Minibinder variants against a NUDIX hydrolase

The target is a NUDIX hydrolase from Actinomycetota, possibly a single domain of it: MIGAVHHALLRAFRRLPVRGRRFVVRRLAPSFTVGSVCVIERSDGAILLLRLSYRDGWGLPGGLLKRGETPIDAARREADEETSLDIETLGEPAVVVEAAKRRIDIVFRCRPRRGTPTTAHTRTPEVVDLDWFPHGDLPRLQEEAATALAALSRTEESGGTGSDDQTPSSWPAG

Starting binder: MDRYVLESENGDVIEFESLEEAQEFFEELFGDDEDDFHVLVLYSEDGEQVVLLMIAGELFVYPVP

Computed backbone of the complex, before any changes:
Amino acid sequence: MIGAVHHALLRAFRRLPVRGRRFVVRRLAPSFTVGSVCVIERSDGAILLLRLSYRDGWGLPGGLLKRGETPIDAARREADEETSLDIETLGEPAVVVEAAKRRIDIVFRCRPRRGTPTTAHTRTPEVVDLDWFPHGDLPRLQEEAATALAALSRTEESGGTGSDDQTPSSWPAG
Amino acid sequence: MDRYVLESENGDVIEFESLEEAQEFFEELFGDDEDDFHVLVLYSEDGEQVVLLMIAGELFVYPVP
Repeated sequence: MIGAVHHALLRAFRRLPVRGRRFVVRRLAPSFTVGSVCVIERSDGAILLLRLSYRDGWGLPGGLLKRGETPIDAARREADEETSLDIETLGEPAVVVEAAKRRIDIVFRCRPRRGTPTTAHTRTPEVVDLDWFPHGDLPRLQEEAATALAALSRTEESGGTGSDDQTPSSWPAG
Repeated sequence: MDRYVLESENGDVIEFESLEEAQEFFEELFGDDEDDFHVLVLYSEDGEQVVLLMIAGELFVYPVP
């Protein structure tokens, strides 16, 4: 690492016209995959988890964004495919960046949309188990699921602006 | 305002004088792409991360504490 190289690169980049800066960013910017992750809470505070045939531990519903999807669109699609639940998102999402894996997860607190069934079942062959777990008594989690849950907890603490709502969700509905 | 840095995997850096500059640059580069999404991860002077996500011309900004 050479300080002269660092300073020269910064000055040269800033002097480039917009087309040049676009070229540099396209060539150098890290490529990330982006996924949505759903923390689906039942009215009693239980969280829906799933188990995949090829991994140990319990995970959260979710998956990668498809072309043209917003993070919320992907969350709804994955919840429908993996759990058959029609969900709505609550509050601000948390964001997890795993730079070494080139992965970004947008983590949503969710609940089943009112007036829709809360019986979860999967249409995804890789999902071999679905179950609701009390928030204080979670099973062994996949590392990604534990990270996502922790990220939501930190976001809730930072935002702290919940209103009285029903039951276990501490986040106000939009 | 805080400066923001886009760091490549090879350790190269692209610096912006402000988050607004980074957002404008990202919008100029990808704001007209209706078919795909694009993402940049930036680091502030304080080491905090900010994720910029562009989808169908709409920019989402996610600070990561």

All structures and binding effects here are predictions rather than measurements, and they may be mistaken.

The first variant changes glutamate 15 to glutamine in the binder's second strand, where the glutamate grazes target Leu10 and Arg14. The edit is predicted to be neutral, and the start remains the working design. Gln15 brushes only Leu10, which suggests that the charge near Arg14 adds little.

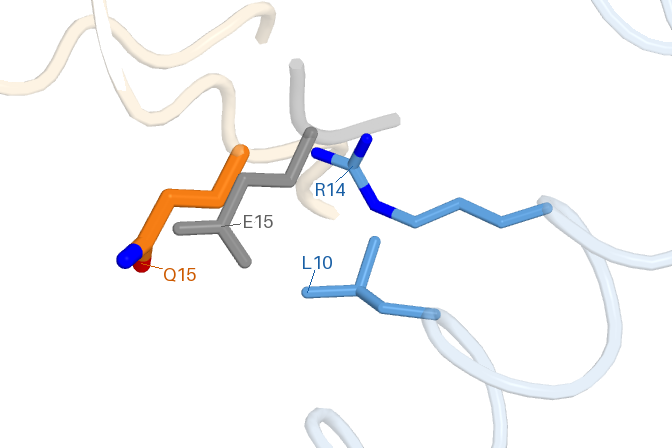
Glutamate 15 to glutamine beside target Leu10 and Arg14, with the old side chain gray, the new one orange and target residues blue. In every panel, a dashed line is a polar contact in that particular model; the text goes by what most predictions agree on, which may be fewer bonds.

Glutamate 27 to arginine, in the binder's helix, is paired with histidine 38 to tyrosine, in its third strand. Neither original residue touches the target consistently. The pair comes out level in the prediction and is not kept. Binder Arg27 finds no partner, while Tyr38 hydrogen-bonds to target Arg26 and binder Glu9 gains a backbone hydrogen bond with target Leu28, without evident benefit.

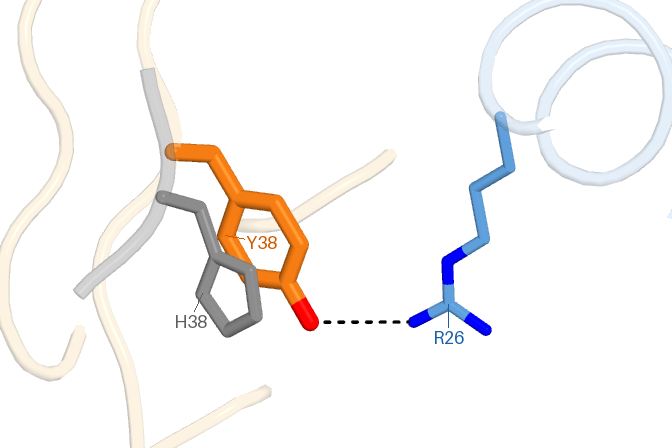
Histidine 38 to tyrosine, with target Arg26.

At the binder's C-terminus, proline 65 to asparagine replaces a residue with no lasting target contact. This variant comes out ahead in the prediction and becomes the working design. Asn65 hydrogen-bonds to Arg154 and Thr155 on a target helix, probably securing the chain end, although binder Ile14 loses its contact with target Phe13.

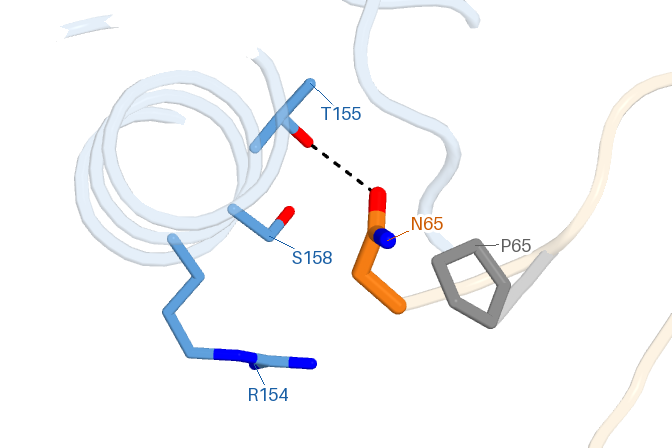
Proline 65 to asparagine, with target Arg154, Thr155 and Ser158.

Aspartate 36 to asparagine alters a binder loop residue that forms a salt bridge with target Arg67. The prediction is essentially unchanged, so the aspartate stays. Asn36 has no stable partner, but binder Ile14 and Val39 gain nonpolar contacts. These may offset the lost bridge, or the bridge may be worth little.

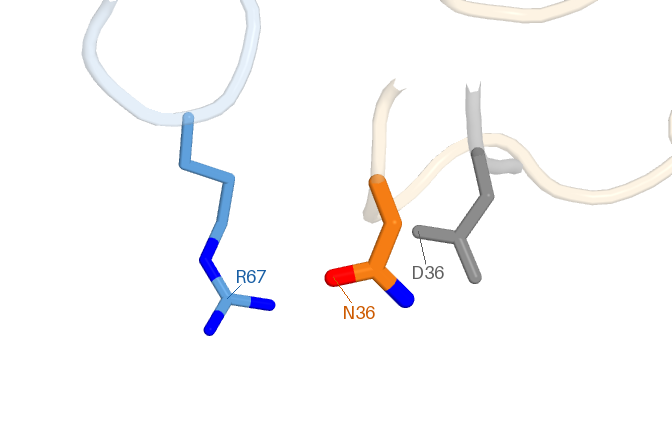
Aspartate 36 to asparagine, with target Arg67.

In the binder's fifth strand, tyrosine 62 to isoleucine replaces a ring lying against target Pro93, Val95 and Ile106. The edit is predicted to be deleterious and is dropped. Ile62 keeps only Val95 of these and picks up target Trp171 as the binder shifts position. A shorter, branched side chain seems unable to span the same nonpolar patch.

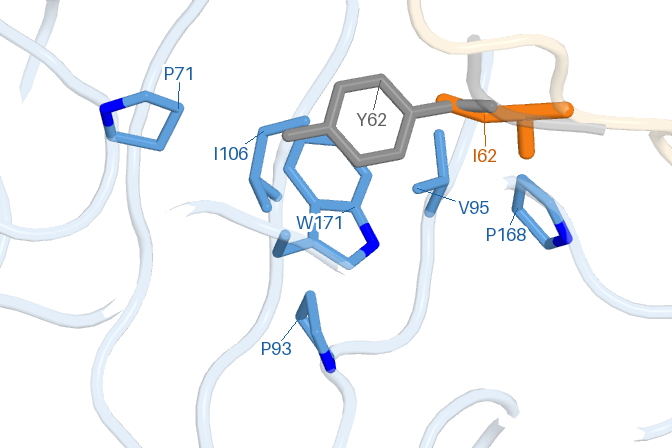
Tyrosine 62 to isoleucine, with target Pro93, Val95, Ile106 and Trp171.

Phenylalanine 16 to proline affects the binder's second strand, where the ring only just reaches target Arg14. The variant falls behind in the prediction and is set aside. Pro16 makes no regular contact, the binder shifts, and its contacts from Ser8 to target Leu28 and from Gln49 to target Val97 disappear. Proline lacks a backbone amide hydrogen and likely distorts the strand.

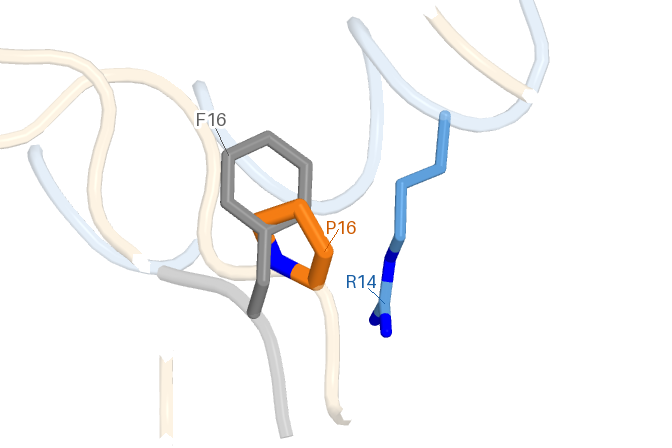
Phenylalanine 16 to proline, with target Arg14.

Valine 51 to glutamine changes a residue of the binder's fourth strand that rests on target Ile104. It comes out far behind in the prediction, and the valine stays. The binder can no longer be placed reliably, so its new contacts are unknown. Burying a polar amide against a nonpolar target strand is a plausible cause.

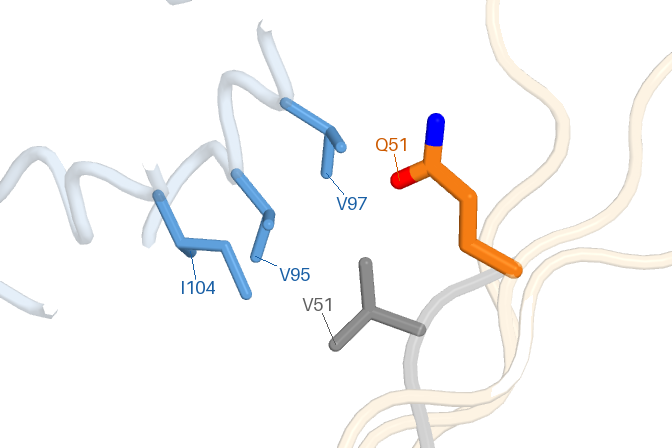
Valine 51 to glutamine, with target Val95, Val97 and Ile104.

In the binder's first strand, leucine 6 to valine shortens a side chain that touches target Ala29. The predicted effect is neutral, and the edit is not adopted. Val6 still reaches Ala29, so the smaller group appears sufficient, even though binder Gln49 parts from target Val97.

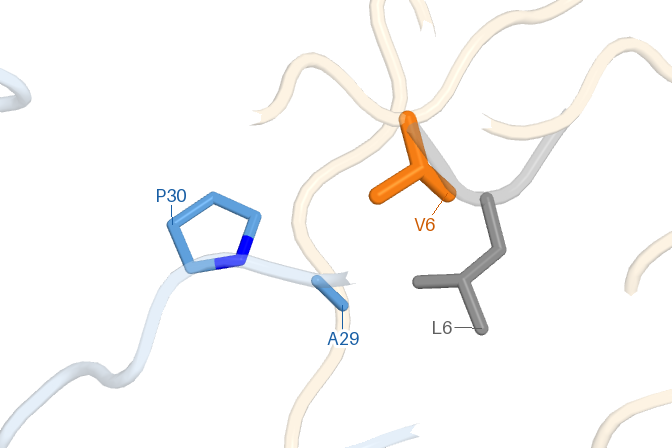
Leucine 6 to valine, with target Ala29 and Pro30.

One variant combines valine 5 to lysine, in the binder's first strand, with phenylalanine 37 to methionine, in a loop. Val5 has no persistent target contact, while Phe37 sits against target Val34. Together the edits are predicted to be beneficial, and both enter the working design. Lys5 stays off the target and Met37 keeps Val34, while binder Val39 and Gln49 lose contacts. These changes do not explain the gain, and neither edit can be credited alone.

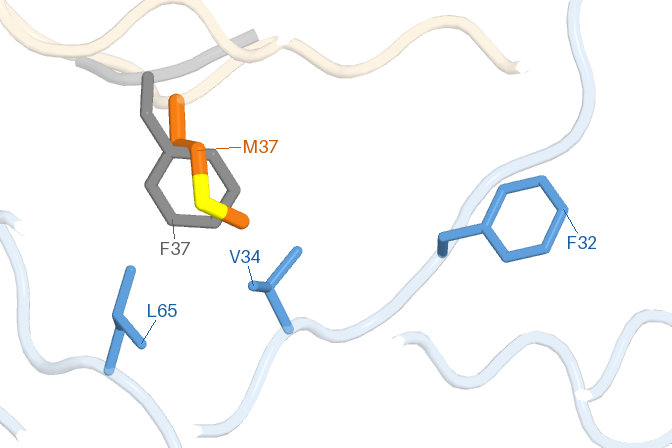
Phenylalanine 37 to methionine, with target Phe32, Val34 and Leu65.

Methionine 37 to valine then alters that same loop contact with target Val34. The prediction puts this variant far behind, so the methionine is retained. Val37 has no sustained contact with the target, presumably because it lacks the reach that methionine and phenylalanine share.

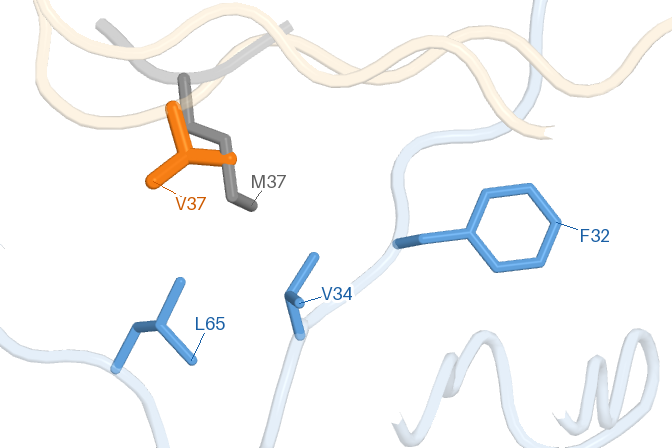
Methionine 37 to valine, with target Phe32, Val34 and Leu65.

Tyrosine 43 to glutamate changes a position in the binder's third strand that does not engage the target. It comes out ahead in the prediction and is carried forward. Glu43 has no target partner either, but binder Leu6 now meets target Ala29 and binder Leu29 meets target Val18. The benefit may be indirect, through overall charge or the seating of the fold.

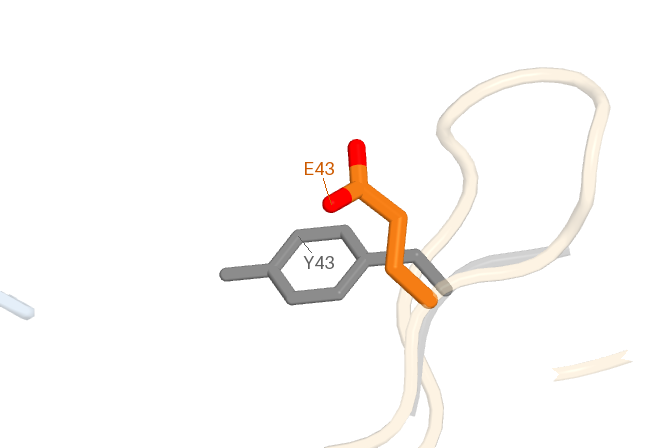
Tyrosine 43 to glutamate, with no target residue near enough to draw.

With Glu43 in the binder, methionine 37 to valine is tried again, replacing the side chain that lies on target Val34. It is predicted to be deleterious, though less severely than before, and is discarded. Val37 again fails to engage, supporting the idea that length matters here, and binder Ile14 loses target Leu28.

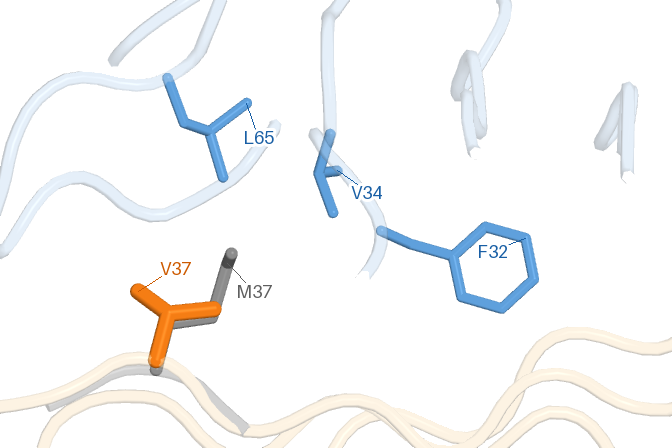
Methionine 37 to valine in the Glu43 binder, with target Phe32, Val34 and Leu65.

Isoleucine 14 to glutamate puts a charge in the binder's second strand, where the isoleucine contacts target Phe13 and Leu28. This comes out behind in the prediction and is not kept. Glu14 forms a salt bridge with target Arg14 instead, and binder Leu6 and Asp12 lose target Ala29 and Leu28, respectively. The ion pair apparently cannot repay the lost nonpolar packing.

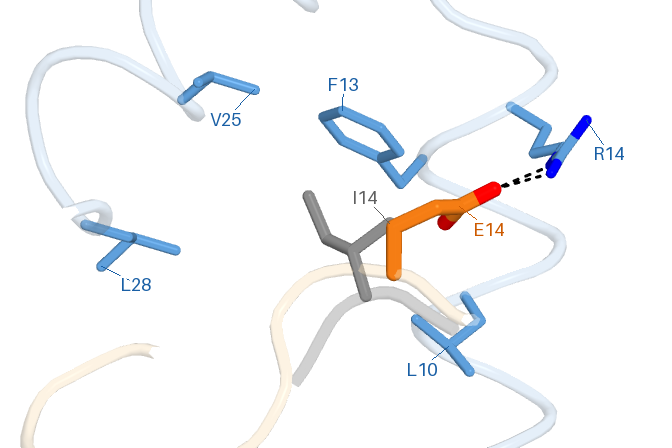
Isoleucine 14 to glutamate, with target Phe13, Arg14 and Leu28.

Glutamate 7 to glycine and valine 39 to phenylalanine come together, in the binder's first and third strands. Glu7 skims target Leu28 and Pro30, and Val39 lightly touches target Phe32 and Ile104. The pair is predicted to be strongly deleterious and is dropped. Gly7 keeps its faint contacts and Phe39 presses against target Ser31, Phe32, Val34 and Ile104, but the binder's helix loses contacts with target Val18, Val25 and Arg26. The ring may crowd the interface or the glycine may loosen the sheet; the two effects cannot be separated.

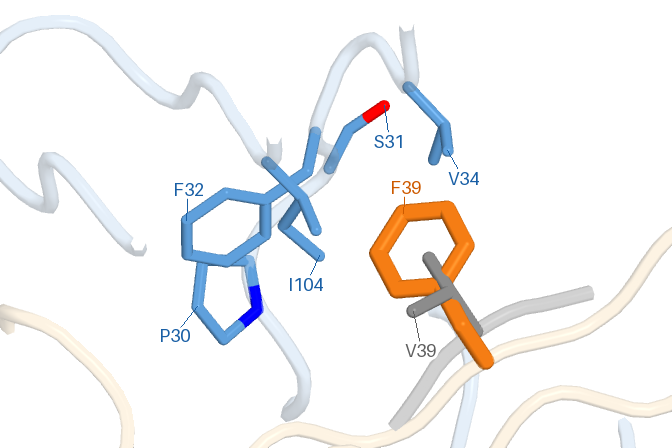
Valine 39 to phenylalanine, with target Ser31, Phe32, Val34 and Ile104.

Phenylalanine 30 to glutamate, in the binder's helix, is combined with tyrosine 62 to glycine. Phe30 lies against target Arg22, Val25 and Arg26, and Tyr62 covers target Pro71, Pro93, Val95 and Ile106. The variant comes out behind in the prediction, and both rings stay. Glu30 only grazes the arginines, Gly62 has no stable contact, and binder Leu29 loses much of its hold as other contacts rearrange. Losing either ring could account for the result.

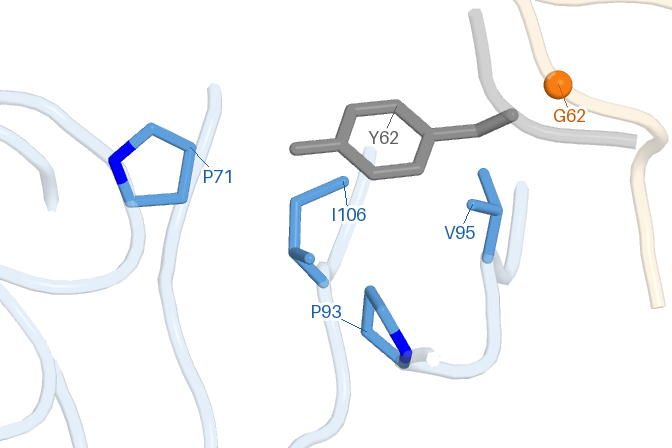
Tyrosine 62 to glycine, with target Pro71, Pro93, Val95 and Ile106.

Also in the binder's helix, leucine 19 to valine changes a residue with no regular target contact. The predicted effect is deleterious, so the leucine remains. Val19 is likewise off the interface, yet binder Asp12 and Ile14 both lose target Leu28. Valine is smaller and less suited to helices, and may disturb the fold that positions them.

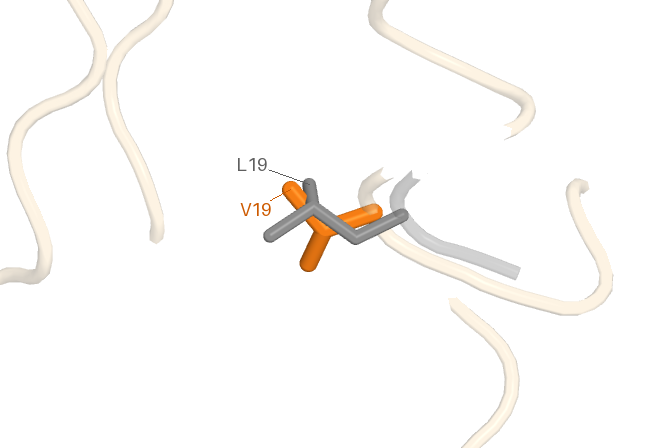
Leucine 19 to valine, with no target residue near enough to draw.

Serine 8 to leucine enlarges a residue in the binder's first strand that touches target Leu28. The edit is predicted to be beneficial and joins the working design. Leu8 covers target Leu28 and Ala29, taking over from binder Leu6, Asp12 and Ile14. Its neighbor Glu9 settles against target Leu28 and Pro30 and forms a backbone-to-backbone hydrogen bond with Leu28. Leucine likely suits this nonpolar helix end better than a small polar group does.

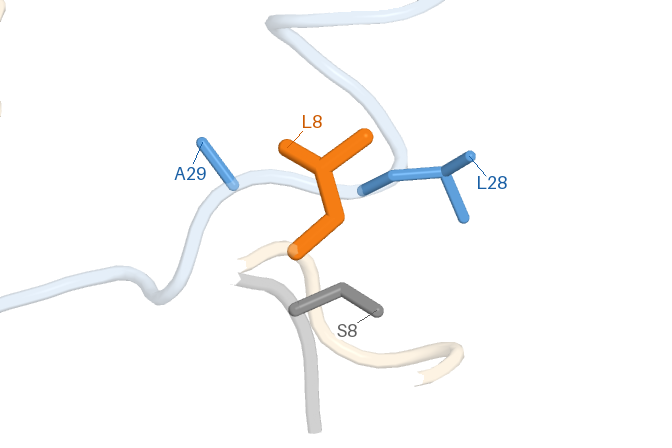
Serine 8 to leucine, with target Leu28 and Ala29.

Leucine 6 to valine is repeated in this binder, where Leu6 no longer has a steady target partner. It comes out even in the prediction and is not adopted. Val6 also stays clear of the target, which may explain the tolerance, while binder Asn65 regains a backbone hydrogen bond with target Arg154.

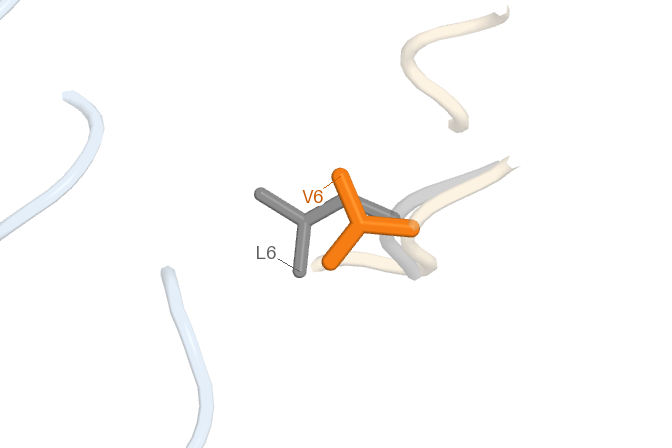
Leucine 6 to valine in the Leu8 binder, with no target residue near enough to draw.

Valine 13 to asparagine accompanies leucine 40 to tryptophan, in the binder's second and third strands. Val13 brushes target Leu10, and Leu40 just reaches target Val25 and Ala29. The combination is predicted to be neutral and is left out. Asn13 loses contact, while Trp40 leans on Val25 as binder Phe25 and Leu29 come off it. With other gains and losses elsewhere, the variant seems mainly to trade contacts.

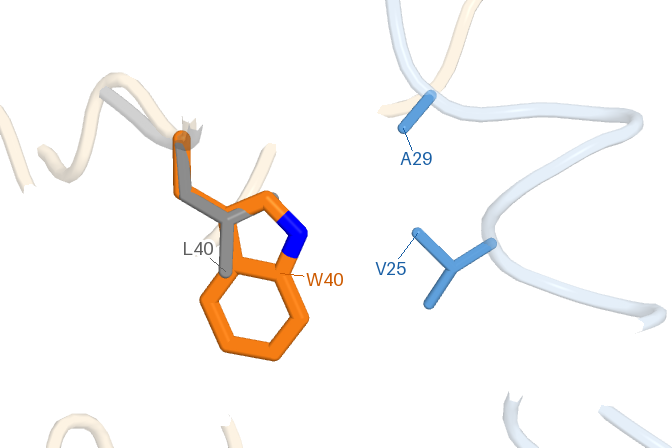
Leucine 40 to tryptophan, with target Val25 and Ala29.

The best design overall carries valine 5 to lysine, serine 8 to leucine, phenylalanine 37 to methionine, tyrosine 43 to glutamate and proline 65 to asparagine. It comes out far ahead of the start in the prediction, with a confidently modelled interface.

Final binder: MDRYKLELENGDVIEFESLEEAQEFFEELFGDDEDDMHVLVLESEDGEQVVLLMIAGELFVYPVN

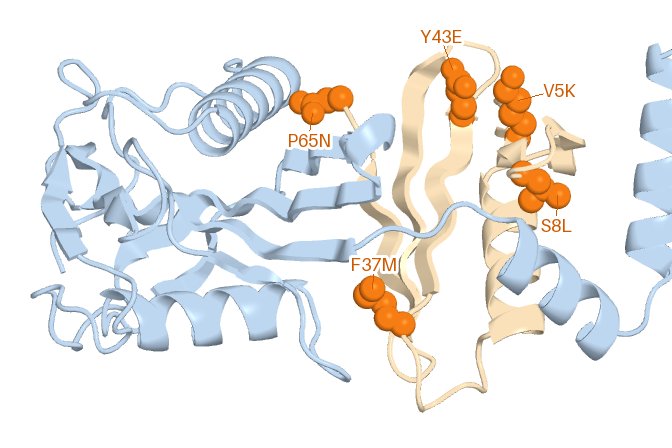
The final complex, with the target pale blue, the binder pale orange and side chains that differ from the start as orange spheres.

Against this target, the predictions favor nonpolar coverage of two surfaces. Along the target's strands, they favor a long hydrophobic side chain at binder position 37 for target Val34, a small nonpolar one at 51 for target Ile104, and an aromatic ring at 62 for target Pro93, Val95 and Ile106. On the target's helical stretch from Phe13 to Leu28, they favor hydrophobic residues at binder positions 8 and 14, alongside binder Phe25, Leu29 and Phe30. A hydrogen-bonding residue at binder position 65, near target Thr155, is also preferred. In the final model, binder Glu9, Glu28, Asp32 and Asp33 pair with target Arg102, Arg21, Arg22 and Arg26, respectively, though no variant tests these bridges.

The predictions disfavor polar replacements at binder positions 14 and 51, short side chains at 37 and 62, proline at 16 and valine at 19. Bulk at 39, glycine at 7 and charge at 30 are suspect, but each appears only alongside another edit. An added hydrogen bond or salt bridge does not by itself improve predicted binding, and positions off the interface, such as binder 19 and 43, can move it in either direction.